Editing a minibinder against a bacterial DUF4287 protein

The target was a bacterial protein containing a DUF4287 domain. Its binding site spanned a set of beta strands and neighboring helices, with a mix of small polar, aromatic and charged side chains. All structures and outcomes here were computed, and none was tested by experiment.

The target sequence was: MTGRDDTGPGRSGEGVRPGTGRDRAEWFTVLDAWGAAGRPYREIADWLTGEHGLSTWWAQKLIVEYEQARGVREAGVRPGGTFTVTASKTVGVPVERLFQAFVDDSLRGRWLPGISVQERTVTHGRTARFDWDDGATRVNVGFAATGEGKSQVSVEHERLPDQQAAEDRKAFWRERLAALKALLEGEQR

The starting binder, with 63 residues and three helices, was: GVAEILAFFAGREDYFRRRFGPDFSDNVADIVADNADASDETLFRSLFFFFFFIFRRRFYDDD

The predicted pose of the binder on its target:
């Protein structure tokens, strides 16, 4: 551990010509001029790959860095899209029980009371996708058996409007999935 | 074993965070905690499924 490393790269002004294209600062300028901050993530990625020939990986990396540099949670920034959170839980029940806890309205109501969902697509025992509550956000759920009576659920909640909403929803899902684990494992008698 | 797997992820945490979002390390920690009494195989499958779930979403989500 070397807490005195001061080799920090330069800041603005280290725009030496790396490779054949633009450095990061030049790319940010191009993105600013095109109005990337007001566009969805997918549009920016398609533009970078299609119009500028960037690889998918480089485009994704650039967009993430651009959004962080420009899209601090300030007003007026739409970082090409929305925020997404994930949460997972391992539960000592068969995967069918975990799956039913999401798709059976009665069972879901016991651990997600007061929440309305509408199913969009379901692949039995494997995935379930919902419109959440008022339909502004979506929840994607994956299920897998992980061995010897255990199964895992992963939840992805997307289209969240800002980082505060994402942080709140992450805490919500962590707490609700813990409640689900307790519910299902308590009923396994 | 599991120690090597966890060391692999810890050594690449910045990469995974940039590729798959800021809550990646929290999810790995939660999965490890949830499987503290499980076999190494069960823990590995849980981590692998989580990566598959996140990876597929990032590259195949078409809106």
């Amino acid at each position: 551990m070397t807490g005195r490393d001061d080799t920090g790269p330069g800041r603005s002004g280290e725009g030496v010509r790396p490779g054949t294209g633009r450095d990061r600062a030049e790319w940010f300028t191009v993105l600013d001029a095109w109005g990337a901050a007001g566009r969805p993530y997918r549009e920016i990625a398609d533009w970078l790959t299609g119009e500028h020939g960037l690889s998918t990986w480089w485009a994704q990396k650039l967009i993430v860095e651009y959004e962080q540099a420009r899209g601090v949670r300030e007003a007026g920034v739409r970082p090409g899209g929305t925020f997404t959170v994930t949460a997972s839980k391992t539960v000592g029940v068969p995967v069918e029980r975990l799956f039913q806890a999401f798709v059976d309205d009665s069972l879901r109501g016991r651990w997600l009371p007061g929440i309305s969902v509408q199913e969009r697509t379901v692949t039995h025992g494997r995935t379930a996708r919902f419109d959440w509550d008022d339909g502004a956000t979506r929840v994607n759920v994956g299920f897998a058996a992980t061995g010897e009576g255990k199964s895992q659920v992963s939840v992805e909640h997307e289209r969240l409007p800002d980082q505060q909403a994402a942080e709140d929803r992450k805490a919500f899902w962590r707490e609700r999935l813990a409640a689900l684990k307790a519910l299902l494992e308590g009923e396994q008698r | 074993g599991v120690a090597e797997i966890l060391a692999f992820f810890a050594g690449r945490e910045d990469y995974f965070r940039r590729r798959f979002g800021p809550d990646f390390s929290d999810n790995v920690a939660d999965i490890v905690a949830d499987n503290a009494d499980a076999s190494d195989e069960t823990l590995f499958r849980s981590l692998f499924f989580f990566f598959f779930f996140i990876f597929r979403r990032r590259f195949y989500d078409d809106d």

Below, the target's residues are labeled as such, and all others belong to the binder. In the starting model, D23 and helix 2 ran along the strand carrying target T86 to T90. Helix 3 laid F49 and F53 across the strands around target G142 and S154, while Y15 in helix 1 rested on target W57. Each new design was made from the best one so far, called the working design, and compared with it.

The edit R18->Q ranked about the same as the starting design. In helix 1, the arginine had no lasting contact with the target, and the neutral glutamine only grazed target V64, Q68, R73 and nearby residues. Its charge apparently mattered little, and the edit was not kept.

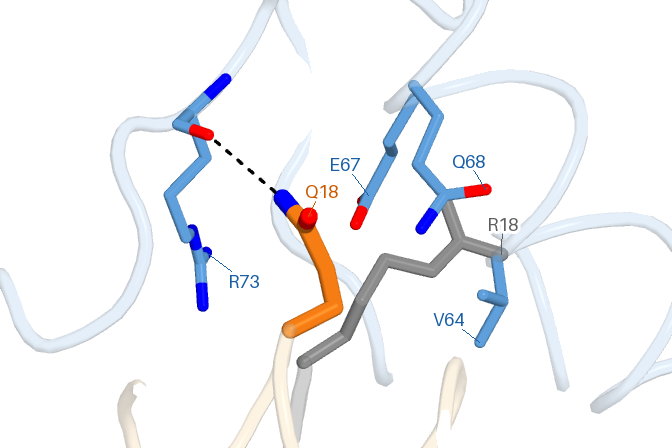
R18->Q is shown with target V64, E67, Q68 and R73, with the old side chain in gray, the new one in orange and target residues in blue. In every panel, a dashed line is a polar contact in that particular model; the description keeps to bonds found in a majority of the models.

Together, R57->E and F59->A left predicted binding essentially unchanged. In helix 3, R57 had formed salt bridges with target E156 and E158. Glutamate paired with target R129 instead, although it sat near the negative charge of target E156. Alanine lost the packing of F59 on target Q60, while R58 gained contact with target R78. Gains and losses may have canceled, and neither edit was kept.

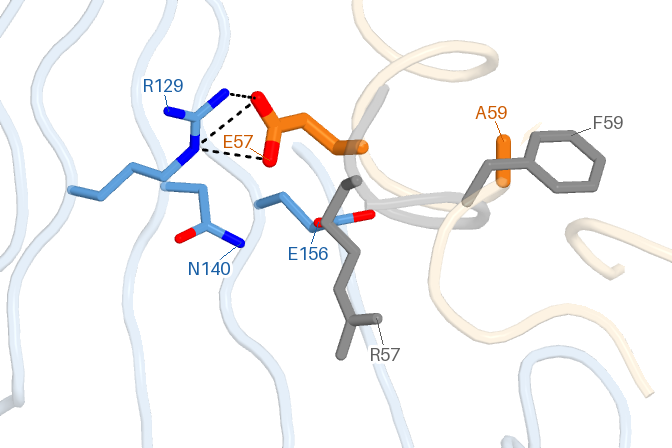
R57->E and F59->A are shown with target R129, N140 and E156.

With R19->V and F59->S, the design was about as likely to bind, by the model. Neither side chain at position 19 in helix 1 engaged the target steadily. Serine gave up the contact with target Q60, and the binder shifted, taking I31 off target S88. F59 again seemed dispensable in this setting, and the starting design stayed.

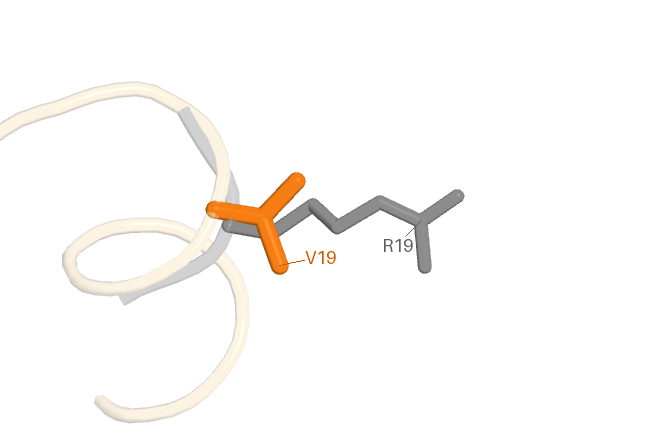
R19->V is shown with no target residue near enough to draw.

R57->H made no appreciable difference to the ranking. The shorter, mostly neutral histidine lost the salt bridges to target E156 and E158 and only brushed target R129. Those bridges perhaps added little here, as is common when charges can be solvated by water instead. The edit was set aside.

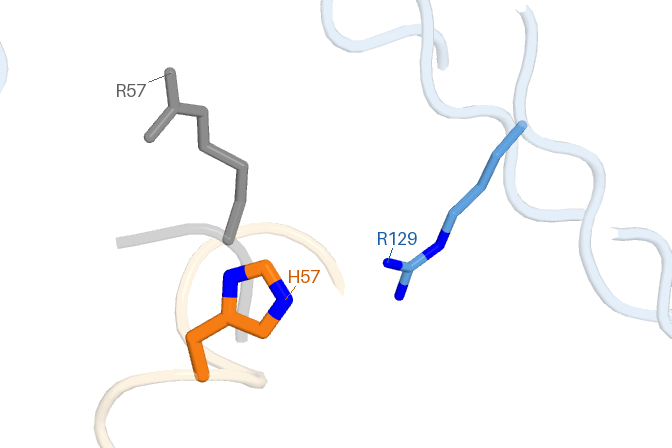
R57->H is shown beside target R129.

The design with T42->D and R45->N was predicted to bind more tightly. Both original helix 3 residues had leaned on target T146, with T42 hydrogen bonding to its backbone. Aspartate now formed a salt bridge with target K150, and asparagine took over the backbone bond. The binder shifted, and D23 and N27 lost hydrogen bonds to target T86, but helix 1 gained a foothold: E4 paired with target K61, I5 met target W57, and F8 lay against target K61. Either edit could have been responsible, and both entered the working design.

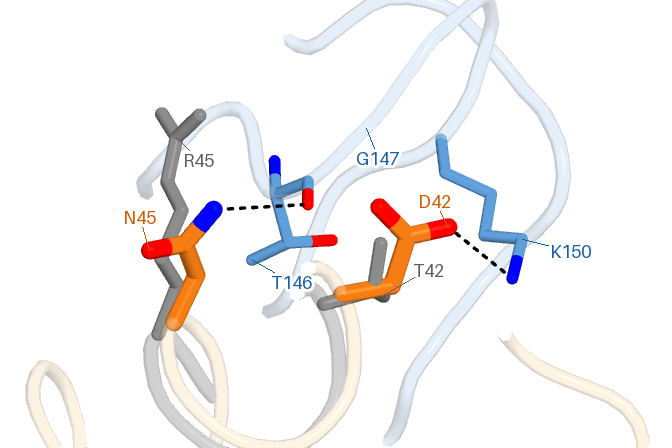
T42->D and R45->N are shown with target T146, G147 and K150.

D34->W ranked far worse than this new working design. The helix 2 aspartate had made a salt bridge with target K89 and a hydrogen bond to the backbone of target T90. A bulky, uncharged tryptophan probably could replace neither, though the model could not place this binder reliably. The edit was dropped.

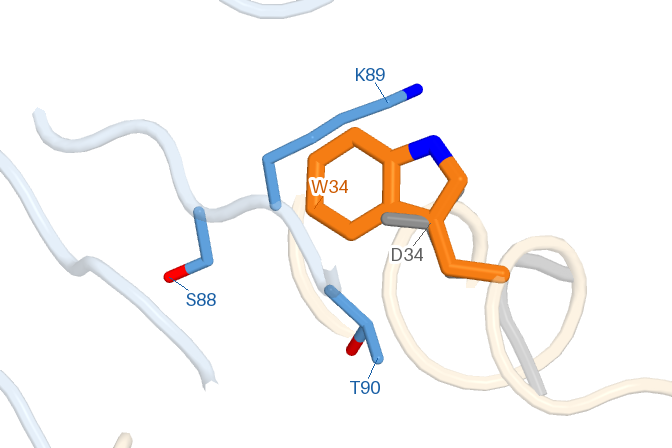
D34->W is overlaid on the earlier pose, with target S88, K89 and T90.

R18->E with Y60->R was expected to give a much weaker binder. Position 18 had no stable contact before or after. Y60, in the tail after helix 3, had packed against target Y41 and R42, whereas arginine ended up near the like charge of target R129. The binder moved, and E4, I5 and F8 lost their hold on target W57 and K61. Lost aromatic packing and charge repulsion were plausible causes, although an effect of E18 could not be excluded. Neither edit was retained.

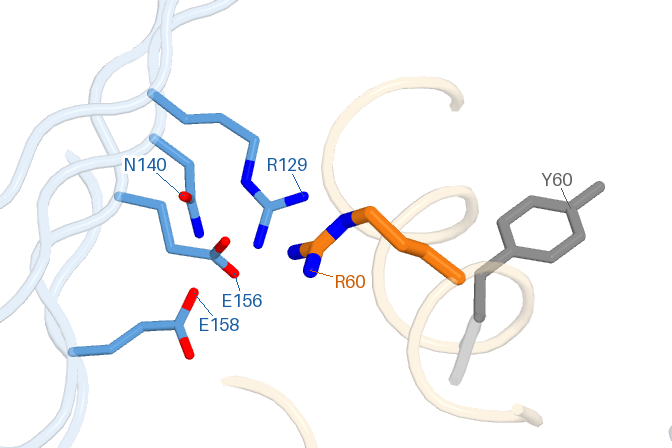
Y60->R is shown with target R129, N140, E156 and E158.

After D23->S and F50->E, binding was much less likely, by the model. The loop residue D23 had bonded to the backbone of target T86 and paired with target K170, which serine scarcely reached. In helix 3, F50 had lain lightly over the strands, and glutamate made hydrogen bonds to target S88 and S154. These may not have repaid the lost salt bridge and the cost of stripping water from a charged group. Both edits were discarded.

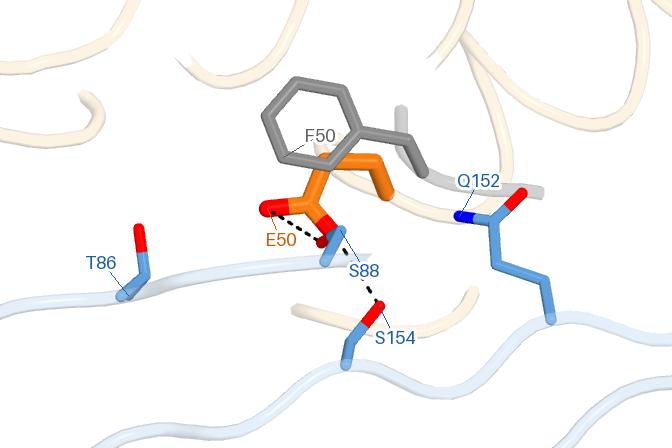
F50->E is shown with target T86, S88, Q152 and S154.

F50->S alone ranked far worse and was not kept. Serine hydrogen bonded to target S88 and Q152, but the binder shifted, with F53 coming away from target V155 and E156, and F55 from target Y41. Both polar replacements had thus added hydrogen bonds in poorer designs. Despite its faint contacts, the phenyl ring may have supported the packing around it.

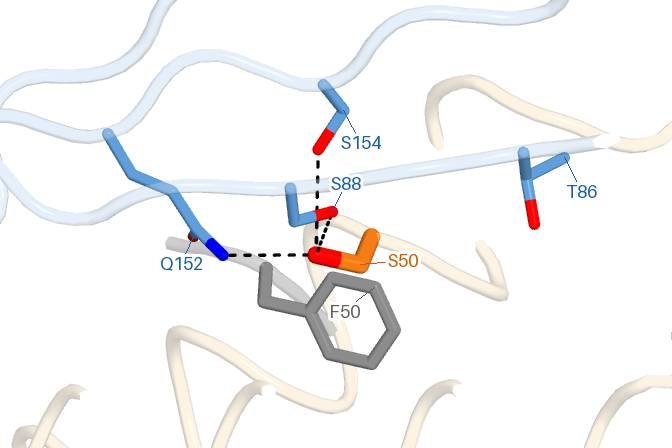
F50->S is shown among target T86, S88, Q152 and S154.

With R57->K, the binder was predicted to bind much more weakly. Lysine still lay against target E156 and near target R129, but the salt bridge switched from target E156 to E158. The pose changed, and E4, I5 and F8 lost contacts. Local chemistry did not readily explain so large a drop, since the starting design had tolerated more drastic edits here. Arginine stayed.

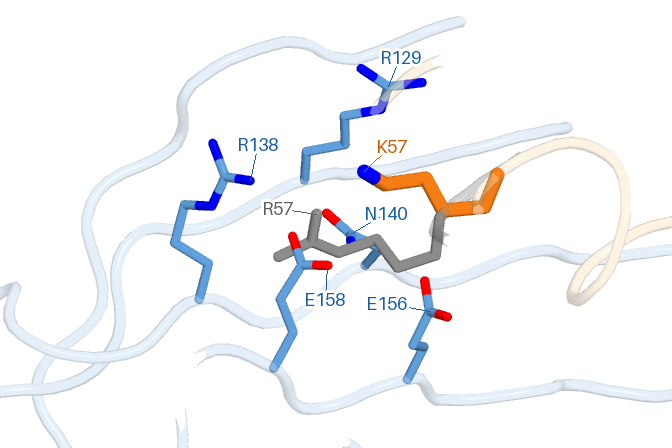
R57->K is shown with target R129, R138, N140, E156 and E158.

The pair R12->S and D30->L ranked far below the working design. R12 in helix 1 had formed a salt bridge with target E65 and a hydrogen bond with target Q68, despite lying near target R24. D30 in helix 2 had paired with target R174. No trustworthy pose emerged, so the new contacts were unknown, but losing charge pairs on both helices was a possible cause. Neither edit went forward.

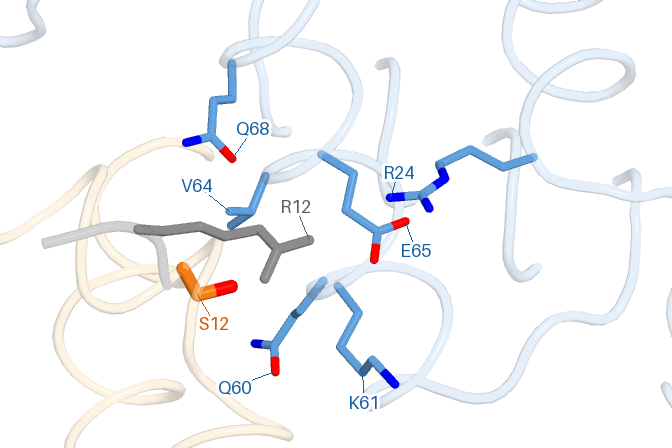
R12->S is overlaid on the earlier pose, with target residues including R24, E65 and Q68.

Combining R12->E and R58->S gave a design expected to be a far weaker binder. Glutamate, a poor match for target E65, lay against target W57 instead. R58 in helix 3 had touched target T84 and paired with target E156, while serine made a backbone hydrogen bond with target Y41. The binder shifted and lost contacts from E4, I5 and F8. The edits were dropped, and although R12 looked useful, it was never changed alone.

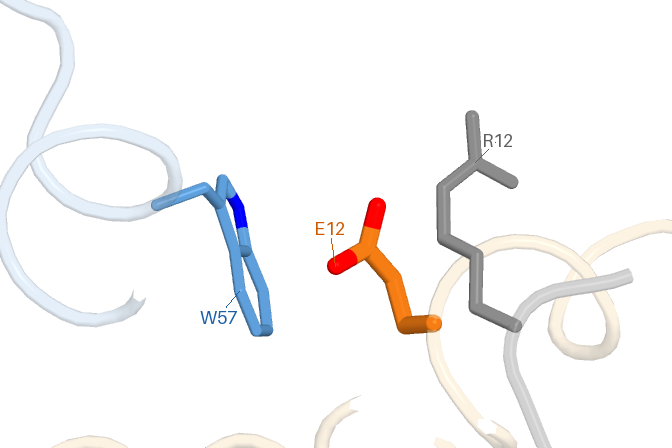
R12->E is shown beside target W57.

By the model, D30->E with F49->L made binding much less likely. Glutamate preserved the salt bridge to target R174. F49 had covered target G142, F143, A144 and Q152, and of these leucine reached only A144. As the binder moved, F50 gained packing, but E4, I31 and F51 lost contacts. Either the longer acid or the smaller hydrophobic side chain could have upset the fit, and neither was kept.

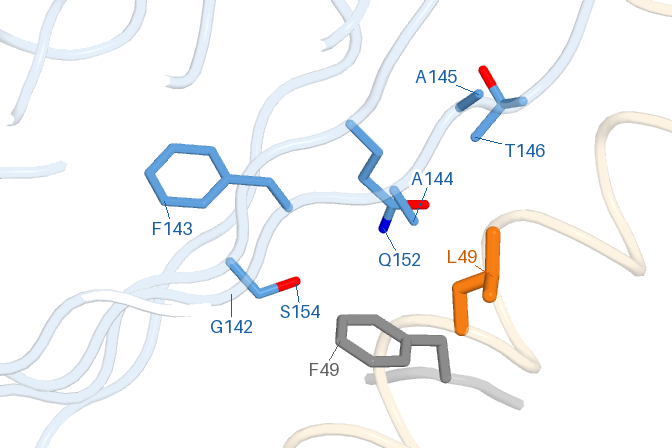
F49->L is shown with target residues including G142, F143, A144 and Q152.

D26->Q and I31->Y together ranked much worse and were set aside. In helix 2, D26 had only skimmed target R174, while I31 had packed against target S88. Tyrosine may have been too large for that spot, but the binder's placement was too uncertain to confirm this.

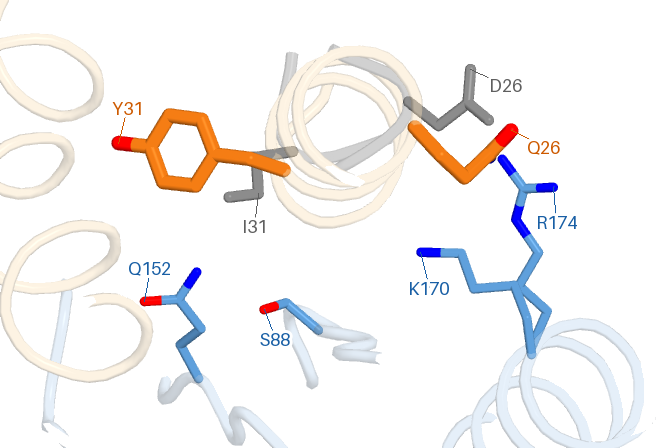
D26->Q and I31->Y are overlaid on the earlier pose, with target S88, Q152, K170 and R174.

The design carrying D23->Y and D26->R was predicted to bind far more weakly. It removed the acid that paired with target K170 and put a positive charge where D26 had approached target R174. That seemed a poor match for this basic patch, although the model found no dependable pose. The working design was unchanged.

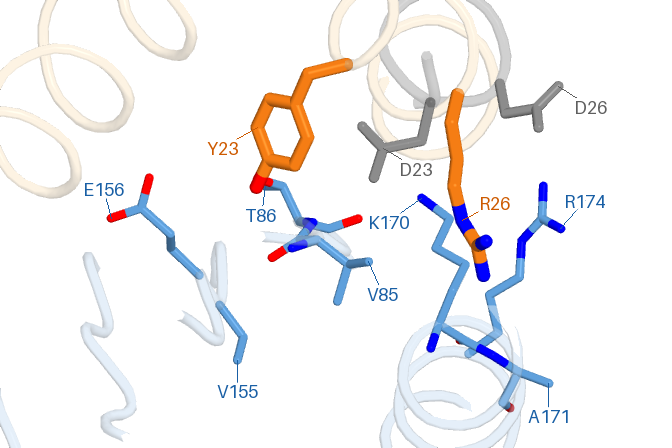
D23->Y and D26->R are overlaid on the earlier pose, with target residues including T86, K170 and R174.

A much weaker binder was also expected from D26->Y with F52->M. Neither new side chain held a steady contact, whereas F52 in helix 3 had rested on target T56. The binder shifted, separating E4 from target K61, F8 from target E65 and F55 from target Y41. Every design that changed D26 fared badly, but each carried another edit, so its role remained unresolved. This pair was discarded.

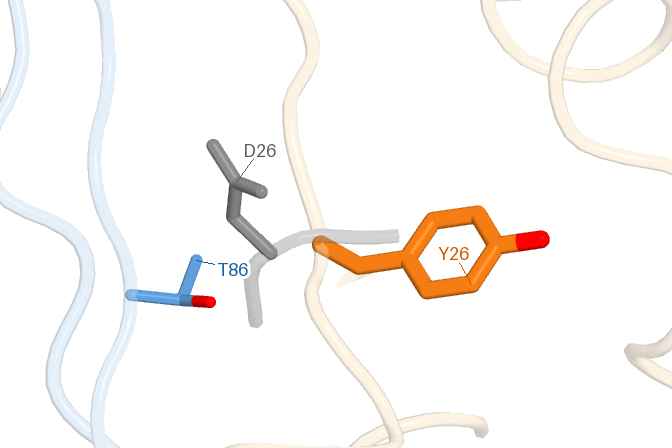
D26->Y is shown with target T86.

Y60->L ranked far worse than the working design. Leucine lost the tyrosine's packing against target Y41 and R42 and found no replacement. The pose moved, again at the expense of E4, I5 and F8. This single edit suggested that hydrophobicity alone was not enough, perhaps because a flat ring suits those aromatic and guanidinium groups better. Tyrosine was retained.

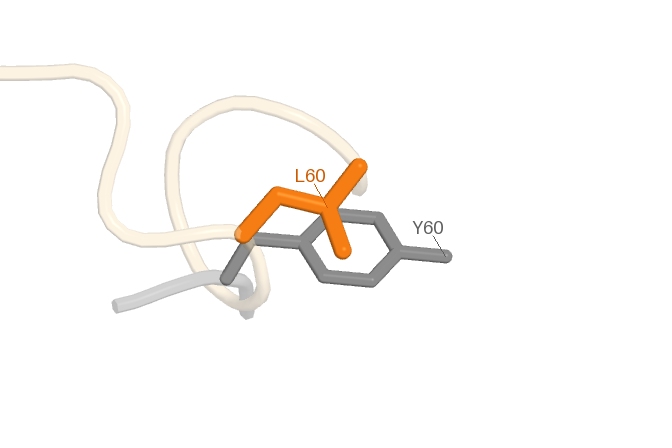
Y60->L is shown with no target residue within drawing range.

With F52->S, the design was predicted to bind more tightly. Packing against target T56 gave way to a hydrogen bond with target Q60. Nearby, F44 gained contact with target W57 and F48 with target T56, so the smaller side chain may have let helix 3 settle against that surface. F49 moved off target G142, F143 and Q152 and onto target T146, suggesting that those earlier contacts were not essential. The edit was kept.

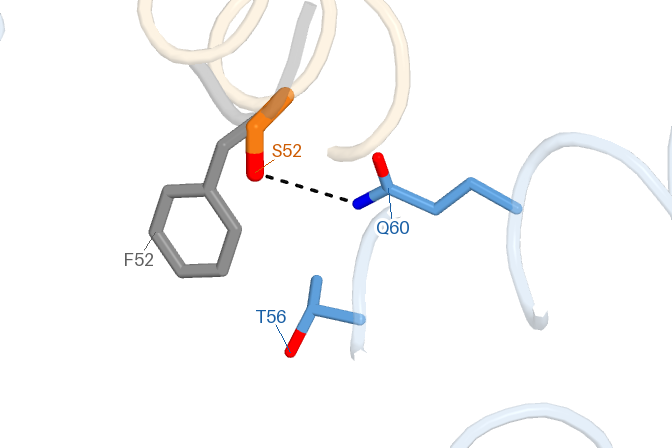
F52->S is shown with target T56 and Q60.

This was the best design overall, carrying T42->D, R45->N and F52->S. It ranked far better than the start, and its interface was predicted with confidence.

Its sequence was: GVAEILAFFAGREDYFRRRFGPDFSDNVADIVADNADASDEDLFNSLFFFFSFIFRRRFYDDD

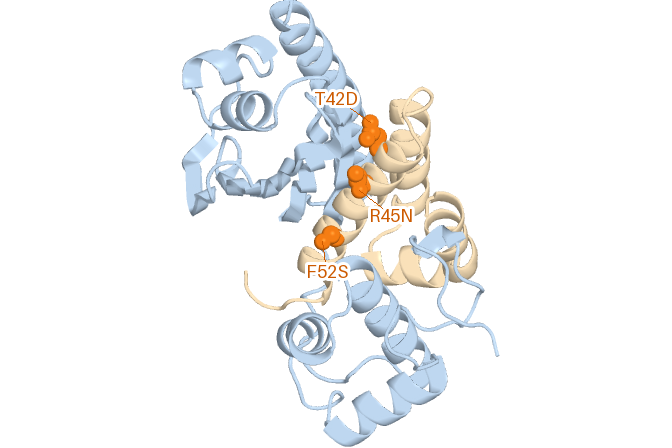
The final complex is shown with the target in pale blue, the binder in pale orange and the side chains changed from the start as orange spheres.

For this target, the predictions favored a binder that engaged the strands and helices together. Along the strand side, they favored acids facing basic residues: D23 with target K170, D30 with target R174, D34 with target K89, and D42, introduced alongside N45, with target K150. The best design also kept a compact hydrophobic I31 against target S88 and aromatic rings at F49, F50 and F53.

On the helical side, the predictions favored hydrophobic packing around target W57 from I5, F8, F44, F48 and F51, with E4 facing target K61 and R12 facing target E65. Single edits gave the clearest support for aspartate at binder position 34, phenylalanine at 50, a small polar serine at 52, arginine over lysine at 57 and tyrosine at 60. Preferences drawn from paired edits were less certain. The predictions argued against bulky replacements along helix 2, reversing paired charges at binder position 12, putting polar side chains at 50 even when they added hydrogen bonds, and changes that pulled helix 1 out of its contacts with target W57 and K61.